The target is the heterocyst frequency control protein PatD from Cyanobacteriota.

Target sequence: MILSEDRRQCYQELQRALEQLQRTAAQDNLDRAALAIEYTKVQQFFGNQIMKAESDELDASETPPEQSYLTEIHKQLRLLGTDVTFLQASRQPATAEARQTATIARLNTLIGYCGALLQKNSGSSGPAQIQN

Starting nanobody: EVQLVESGGGLVQTGDSLRLSCAASGSIYSEDVFAWFRQAPGKQRELVARVTNSDLTSYADFAKVRFTISRDTAKQTVYLQMSSLRPEDTAVYYCAVFDSDGDYWGQGTQVTVSS

Computed backbone of the complex, before any changes:
Amino acid sequence: MILSEDRRQCYQELQRALEQLQRTAAQDNLDRAALAIEYTKVQQFFGNQIMKAESDELDASETPPEQSYLTEIHKQLRLLGTDVTFLQASRQPATAEARQTATIARLNTLIGYCGALLQKNSGSSGPAQIQN
Amino acid sequence: EVQLVESGGGLVQTGDSLRLSCAASGSIYSEDVFAWFRQAPGKQRELVARVTNSDLTSYADFAKVRFTISRDTAKQTVYLQMSSLRPEDTAVYYCAVFDSDGDYWGQGTQVTVSS
């Protein structure tokens, strides 16, 4: 559905932060402190800038597709927090390495949700703006 | 459901190169992460390398110089190019795919490096 310019900028910023978090999660020697700090920033940004602004301001139209993505993003961010907590406490390398790999995959999914939202917001210009 | 079939294992000599392949079938998504793990006798399974859909890679310390992971999305195939093989690389090598809902593993391929 169509996003306001402010919400579009929020999802762009969320996507960039998730991409950074994924680079940290994929490091050959995982910096667990950096991972936790970066996750906390992502969660706070999402809560404060995306979820709070969305709360009660839906239009008279049907529930927009944005809410379906927000529900999934919220779920995946909560599960990501569980992954980060596990990795902070882990003492067994084999289970940590598998969880770290699953964490990278979860970050791919989250980045993809942001990408889908941003791509669908291009409807204001429409296909009719093809200048060729 | 994802199914993974490894191939390319075998007996080689110290210093040899070997390429492992992993053919994936079923529902593979662009967000999935492919990985190689290995398990030597009496040891825990350990990560060798992983690769994302955007070619972001990471490697265990023992693999950083000698091994390269890559994927061919068109063929749904993941490779592990191993060079300068050593006897301590002797293990069963497992291909794995991770998504946000779970992980899938192949049955493994044996690599044996003679001195």
């Amino acid at each position: 559905m169509i996003l306001s310019e402010d919400r579009r900028q929020c999802y762009q910023e969320l996507q960039r932060a998730l991409e950074q978090l994924q680079r940290t999660a994929a490091q050959d020697n995982l910096d667990r402190a950096a991972l936790a700090i970066e996750y906390t920033k992502v969660q706070q940004f999402f809560g404060n800038q995306i979820m709070k602004a969305e709360s009660d301001e839906l239009d008279a139209s049907e529930t927009p597709p944005e809410q379906s993505y927000l529900t999934e993003i919220h779920k995946q961010l909560r599960l990501l927090g569980t992954d980060v907590t596990f990795l902070q406490a882990s003492r067994q390398p084999a289970t940590a390495e598998a969880r770290q790999t699953a964490t990278i995959a979860r970050l791919n999914t989250l980045i993809g949700y942001c990408g889908a939202l941003l791509q669908k917001n291009s409807g204001s210009s429409g296909p009719a703006q093809i200048q060729n | 459901e994802v199914q993974l079939v490894e191939s390319g294992g075998g007996l080689v000599q110290t210093g040899d190169s070997l390429r492992l392949s992993c053919a994936a079938s079923g529902s593979i998504y662009s967000e999935d992460v492919f990985a190689w793990f290995r398990q030597a006798p009496g040891k825990q399974r350990e990560l060798v390398a992983r690769v994302t859909n955007s070619d972001l890679t990471s490697y265990a310390d023992f693999a950083k110089v000698r091994f390269t992971i890559s994927r061919d999305t068109a063929k749904q195939t993941v490779y592990l190019q191993m060079s300068s093989l050593r006897p301590e690389d002797t293990a069963v090598y497992y291909c794995a795919v991770f998504d946000s809902d779970g992980d899938y593993w192949g049955q493994g391929t044996q690599v044996t490096v003679s001195s």

All structures and binding changes here were computed rather than measured, and reflect how a prediction model rated each variant's interface.

## Step 1: Leu56Tyr

Predicted binding by the Leu56Tyr variant trailed far behind that of the starting nanobody. Leu56, in CDR2, had rested against Gln22 and Ala26 on a target helix, and with tyrosine the model could not place the binder reliably. The ring may have been too bulky there. The starting nanobody remained the parent sequence.

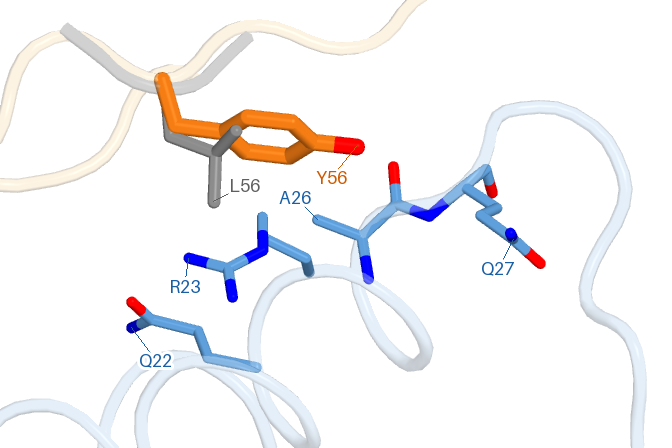
Leu56Tyr overlaid on the earlier pose, with the old side chain gray, the new one orange, and target Gln22, Arg23, Ala26 and Gln27 blue. Here and below, any dashes link polar atoms that lie close in one sampled model; the text goes by what most predictions agree on, which may be fewer bonds.

## Step 2: Glu31Asn and Ser100Ala

Think of Glu31Asn with Ser100Ala as a predicted upgrade to binding. In CDR1, Asn31 kept the backbone hydrogen bond to target Asn108 and the packing against Asn108 and Thr109. In CDR3, Ala100 kept its backbone bond to target Arg106 and added packing against Arg106 and Thr109. A methyl group may suit their aliphatic parts better than a hydroxyl, though neither mutation was tested alone. Both were carried forward.

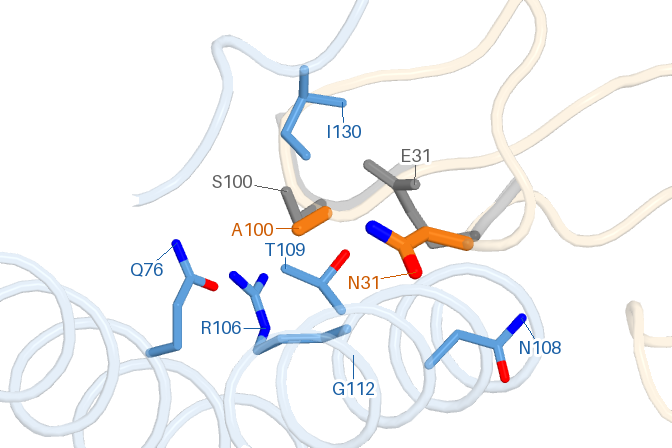
Glu31Asn and Ser100Ala near target Arg106, Asn108 and Thr109.

## Step 3: Leu56Arg and Asp101Ser

Modelling Leu56Arg with Asp101Ser suggested much poorer binding, and both were dropped. No dependable complex emerged. Arginine put a long, charged side chain where leucine had met target Gln22 and Ala26, whereas Asp101 in CDR3 had only grazed target Gln76. That made position 56 the likelier culprit.

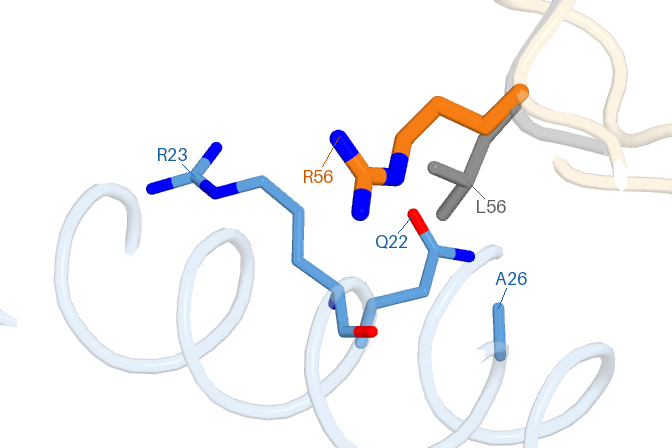
Leu56Arg overlaid on the earlier pose, beside target Gln22, Arg23 and Ala26.

## Step 4: Asp103Ser

In the predictions, Asp103Ser appeared to boost binding, and it joined the parent sequence. Neither residue at this CDR3 position touched the target consistently, so the contacts did not explain the gain. Removing a charge may have influenced the loop's conformation.

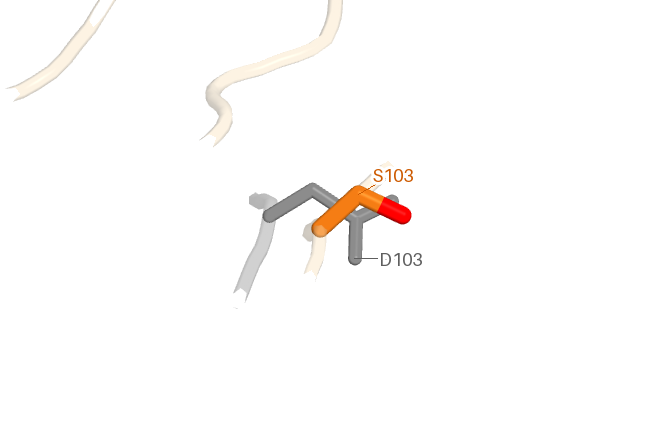
Asp103Ser, with no target residue near enough to draw.

## Step 5: Asp101Ser and Gly102Pro

The Asp101Ser and Gly102Pro mutations badly hurt predicted binding and were discarded. In the parent sequence, Asp101 now lay against Gln131, near the end of the target chain, and serine lost that contact. Position 102 made no lasting contact either way, but exchanging flexible glycine for rigid proline could have distorted CDR3.

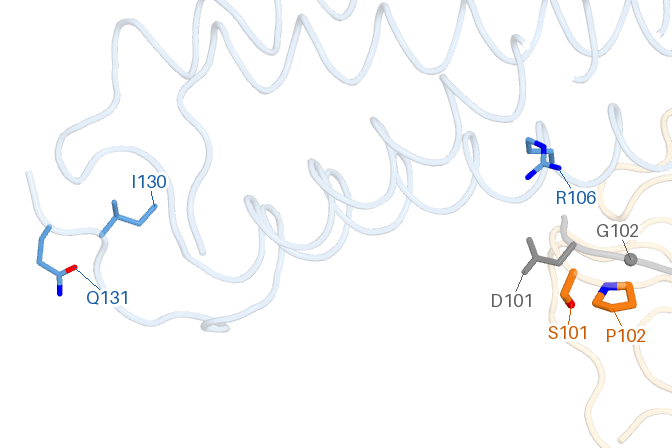
Asp101Ser and Gly102Pro with target Arg106, Ile130 and Gln131.

## Step 6: Tyr29Ser and Gly102Pro

Per the model, Tyr29Ser with Gly102Pro probably impaired recognition of the target, so neither was kept. Serine gave up the packing of CDR1's Tyr29 against target Gln131. Pro102 found no partner, and nearby Ala100 lost its backbone hydrogen bond to target Arg106. That loss was consistent with proline reshaping CDR3, without proving it.

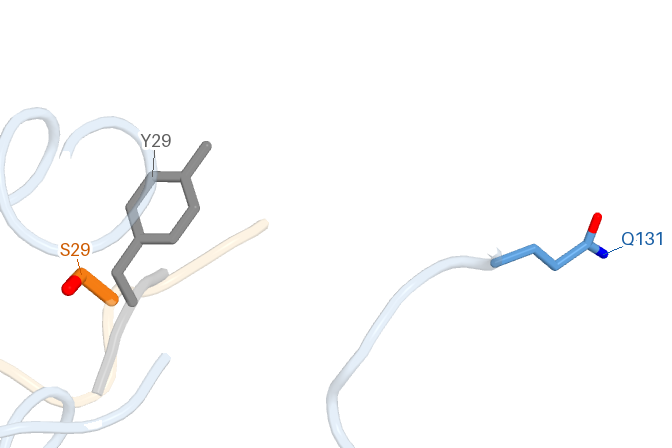
Tyr29Ser beside target Gln131.

## Step 7: Tyr59Phe and Asp101Asn

Computed binding by the variant carrying Tyr59Phe and Asp101Asn resembled that of the parent sequence, which stayed in place. Position 59 in CDR2 bonded to target Asp28 through its backbone, and that bond survived removal of the hydroxyl. Asn101 let go of target Gln131, and binder Ala100 stopped packing against target Arg106, at no evident net cost.

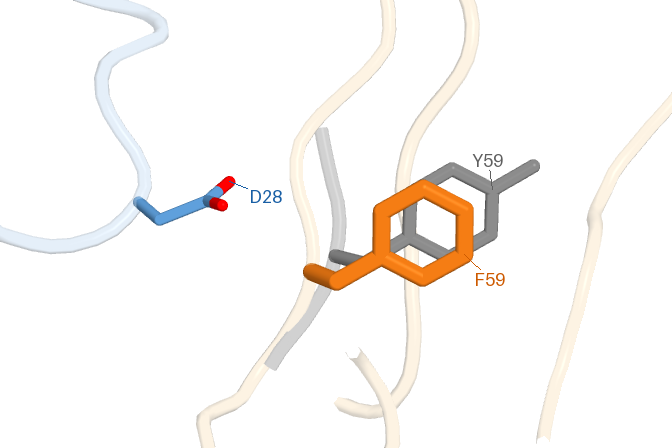
Tyr59Phe beside target Asp28.

## Step 8: Tyr29Met and Asp99Glu

Think of Tyr29Met with Asp99Glu as neutral for predicted binding. Met29 lost the contact with target Gln131, while Glu99 in CDR3 only brushed target Ala102 and Ala105, much as aspartate had. Binder Asp101 gained a salt bridge to target Arg106, which either added little or was offset by losses. Neither mutation was retained.

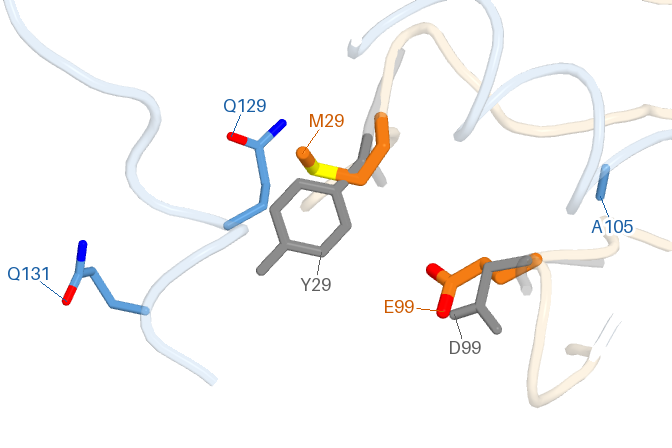
Tyr29Met and Asp99Glu with target Ala105, Gln129 and Gln131.

## Step 9: Leu56Gln

Modelling Leu56Gln suggested far poorer binding, leaving the parent sequence unchanged. Without leucine against target Gln22 and Ala26, the binder had no convincing placement. Glutamine is similar in size but polar, so in this sequence the nonpolar contact seemed to matter.

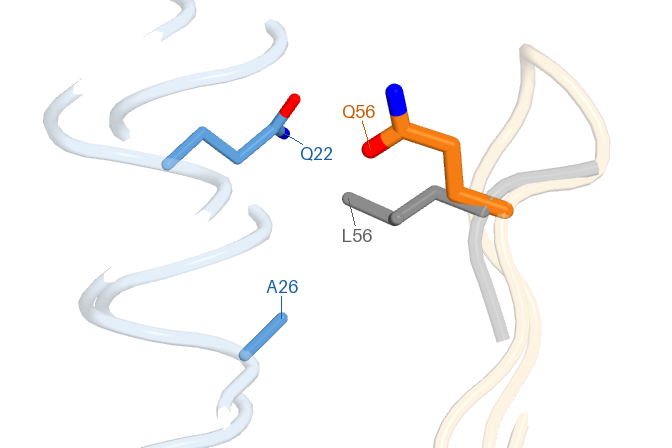
Leu56Gln overlaid on the earlier pose, beside target Gln22 and Ala26.

## Step 10: Asn53Thr and Leu56Gln

In the calculations, Asn53Thr with Leu56Gln appeared to compromise binding severely, and the pair was rejected. Asn53 in CDR2 had hydrogen bonded to target Asn108, but this variant again gave no trustworthy complex. Since Leu56Gln alone had done the same, the result showed only that threonine offered no rescue.

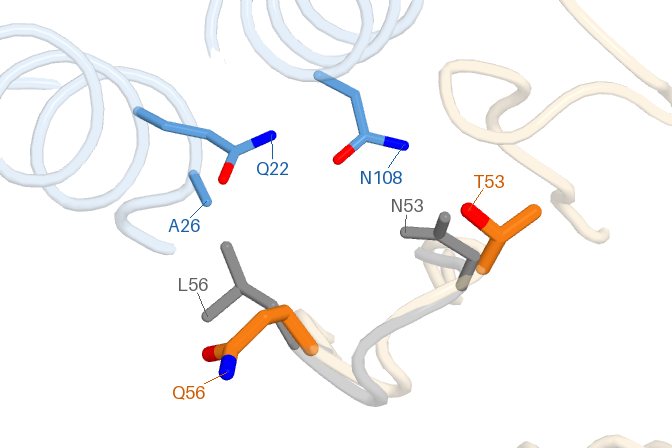
Asn53Thr and Leu56Gln overlaid on the earlier pose, with target Gln22, Ala26 and Asn108.

## Step 11: Asn53Tyr and Tyr59Gln

The Asn53Tyr and Tyr59Gln mutations sharply weakened predicted binding and were set aside. Tyr53 lost asparagine's hydrogen bond to target Asn108, whereas Gln59 preserved the backbone bond to target Asp28. Replacing the small amide at 53 with a ring was the more obvious suspect, although losing the ring at 59 could also have unsettled the nanobody.

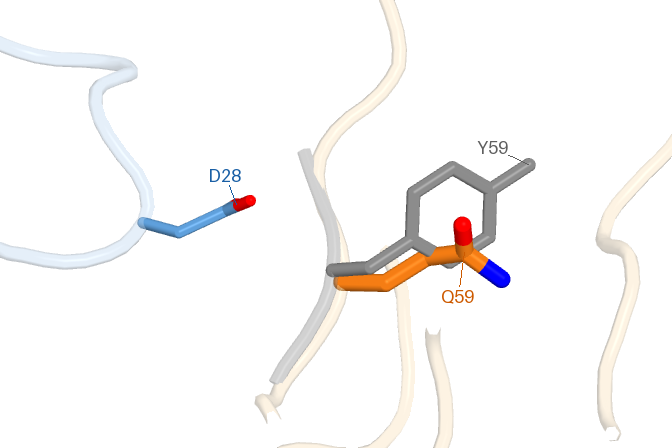
Tyr59Gln beside target Asp28.

## Step 12: Leu56Tyr and Asp101Arg

According to the model, Leu56Tyr with Asp101Arg probably impaired recognition, and the parent sequence stood. Tyr56 did not take over leucine's contacts with target Gln22 and Ala26, and Arg101 lost target Gln131. Binder Arg50 also stopped packing against target Gln100, while target Asp28 lost its bond to binder Tyr59 and its packing with framework Lys64. This suggested that the whole CDR2 side had loosened.

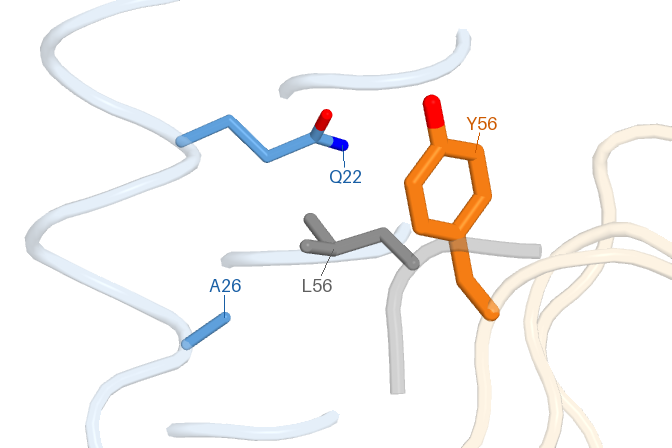
Leu56Tyr beside target Gln22 and Ala26.

## Step 13: Tyr29Ser and Thr52Ile

Predicted binding by the variant with Tyr29Ser and Thr52Ile surpassed that of the parent sequence, and both were adopted. Thr52 in CDR2 had scarcely reached target Gln22 and Ile104. Isoleucine packed against Ile104, a natural hydrophobic pairing, and its backbone bonded to target Asn108. Target Ala26 now met binder Ser58 instead of Leu56, and binder Asp61 came near the like charge of target Asp28. Because Ser29 simply lost target Gln131, Ile52 was the more plausible source of the gain, though it was never isolated.

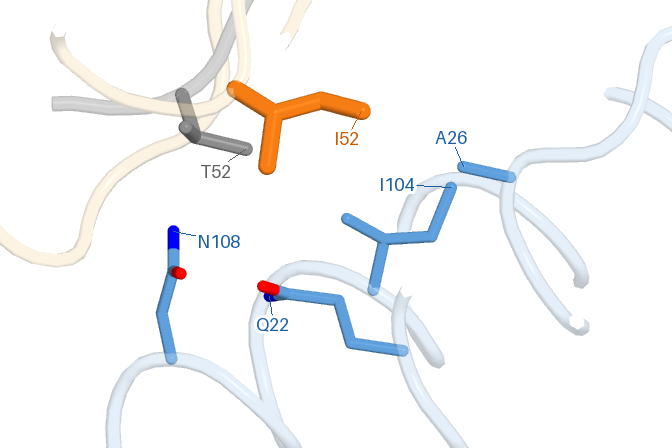
Thr52Ile with target Gln22, Ala26, Ile104 and Asn108.

## Step 14: Leu56Gln and Asp99Thr

Leu56Gln with Asp99Thr amounted to an upgrade in modelled binding, and both entered the parent sequence. Leu56 had by now been packing only against target Gln22, and glutamine turned that contact into a hydrogen bond. Thr99 merely skimmed target Ala105. Framework Phe37 gained packing against target Glu97 and Ala98, and binder Ala100 shifted its packing from target Arg106 to Thr109. Binder Ser58 left target Ala26, and binder Asp61 moved clear of target Asp28.

The same glutamine had been very costly in step 9. Perhaps Ile52 now supplied enough hydrophobic anchoring to free position 56 for a polar role, but Ser29 or Thr99 could also have made the difference.

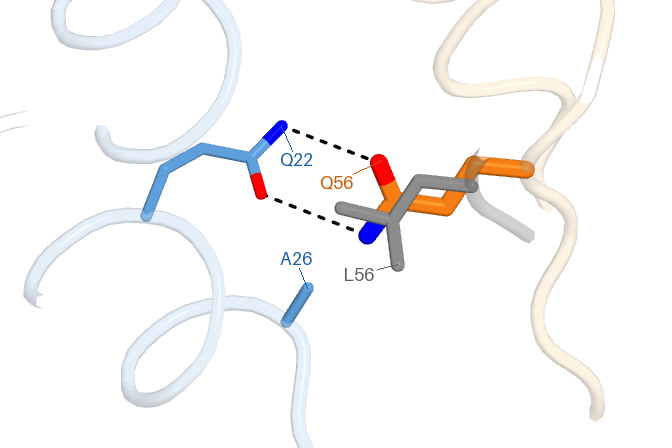
Leu56Gln beside target Gln22 and Ala26.

## Step 15: Arg50Ser

Evaluating Arg50Ser gave a prediction of much poorer binding, so arginine stayed. This CDR2 residue had hydrogen bonded to the backbone of target Glu97 and to Gln100 and Thr101, while lying against Gln100, Thr101 and Ile104. Serine has neither that reach nor the guanidinium group, which probably explains why the model found no reliable binding mode.

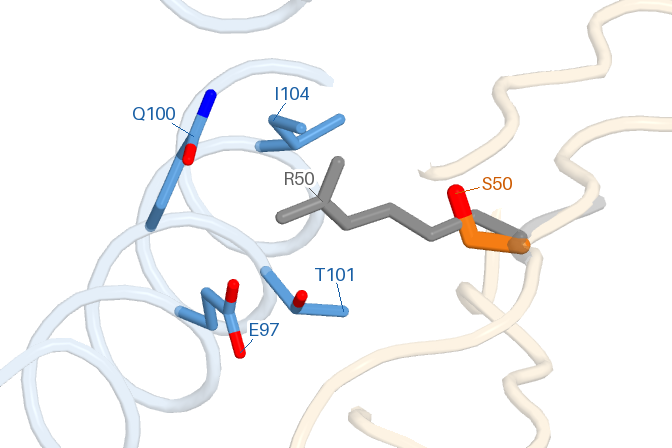
Arg50Ser overlaid on the earlier pose, with target Glu97, Gln100, Thr101 and Ile104.

## Step 16: Asn31Met and Thr99Ser

As computed, Asn31Met with Thr99Ser appeared to compromise binding, and neither was kept. The nanobody docked differently: Met31 lay against target Tyr69 and Ala116 instead of Asn108 and Thr109, and the glancing contact of position 99 moved from target Ala105 to Thr109. Methionine may have favored a more hydrophobic patch, though serine's share was unknown.

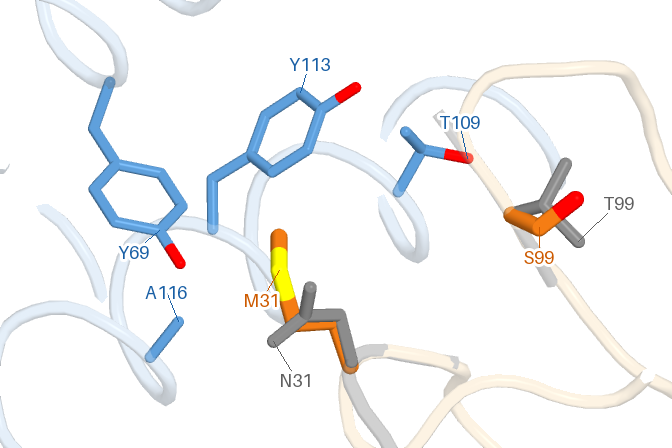
Asn31Met and Thr99Ser, with the old binder overlaid on the new pose, near target Tyr69, Thr109, Tyr113 and Ala116.

## The final design

The best design came from step 14 and carried Tyr29Ser, Glu31Asn, Thr52Ile, Leu56Gln, Asp99Thr, Ser100Ala and Asp103Ser. Its predicted binding was far better than the starting nanobody's, and its interface was modelled with confidence.

Final sequence: EVQLVESGGGLVQTGDSLRLSCAASGSISSNDVFAWFRQAPGKQRELVARVINSDQTSYADFAKVRFTISRDTAKQTVYLQMSSLRPEDTAVYYCAVFTADGSYWGQGTQVTVSS

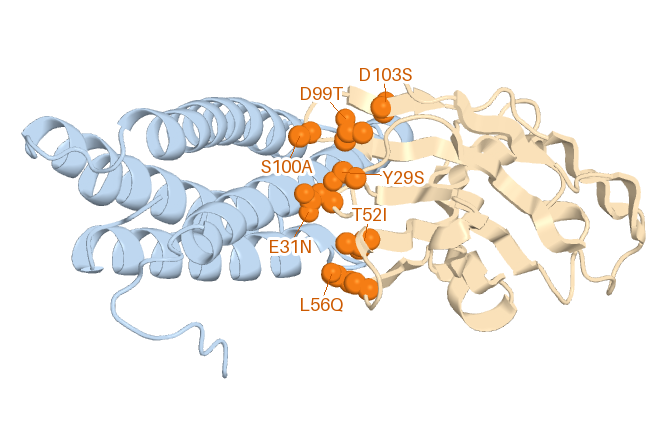
The final complex, with the target pale blue, the binder pale orange and the side chains that differ from the start as orange spheres.

## What PatD wants from a binder

The predictions favored a binder lying along the target's helical face from Glu97 to Thr109. At its center, binder Arg50 supplied a long, hydrogen-bonding side chain, supported by nonpolar packing from Val33, Phe37, Leu47, Ile52 and Phe98. Polar Asn31 and small Ala100 made backbone bonds to target Asn108 and Arg106, respectively, while the positive charge of binder Lys64 paired with target Asp28.

Binder position 56 depended on context: leucine was preferred early, and glutamine only alongside Ser29, Ile52 and Thr99. Serine was favored over aspartate at 103 despite making no steady contact. The predictions argued against serine at 50 and tyrosine at 56. On the weaker evidence of paired mutations, they also disfavored arginine at 56, tyrosine at 53, methionine at 31 and proline at 102.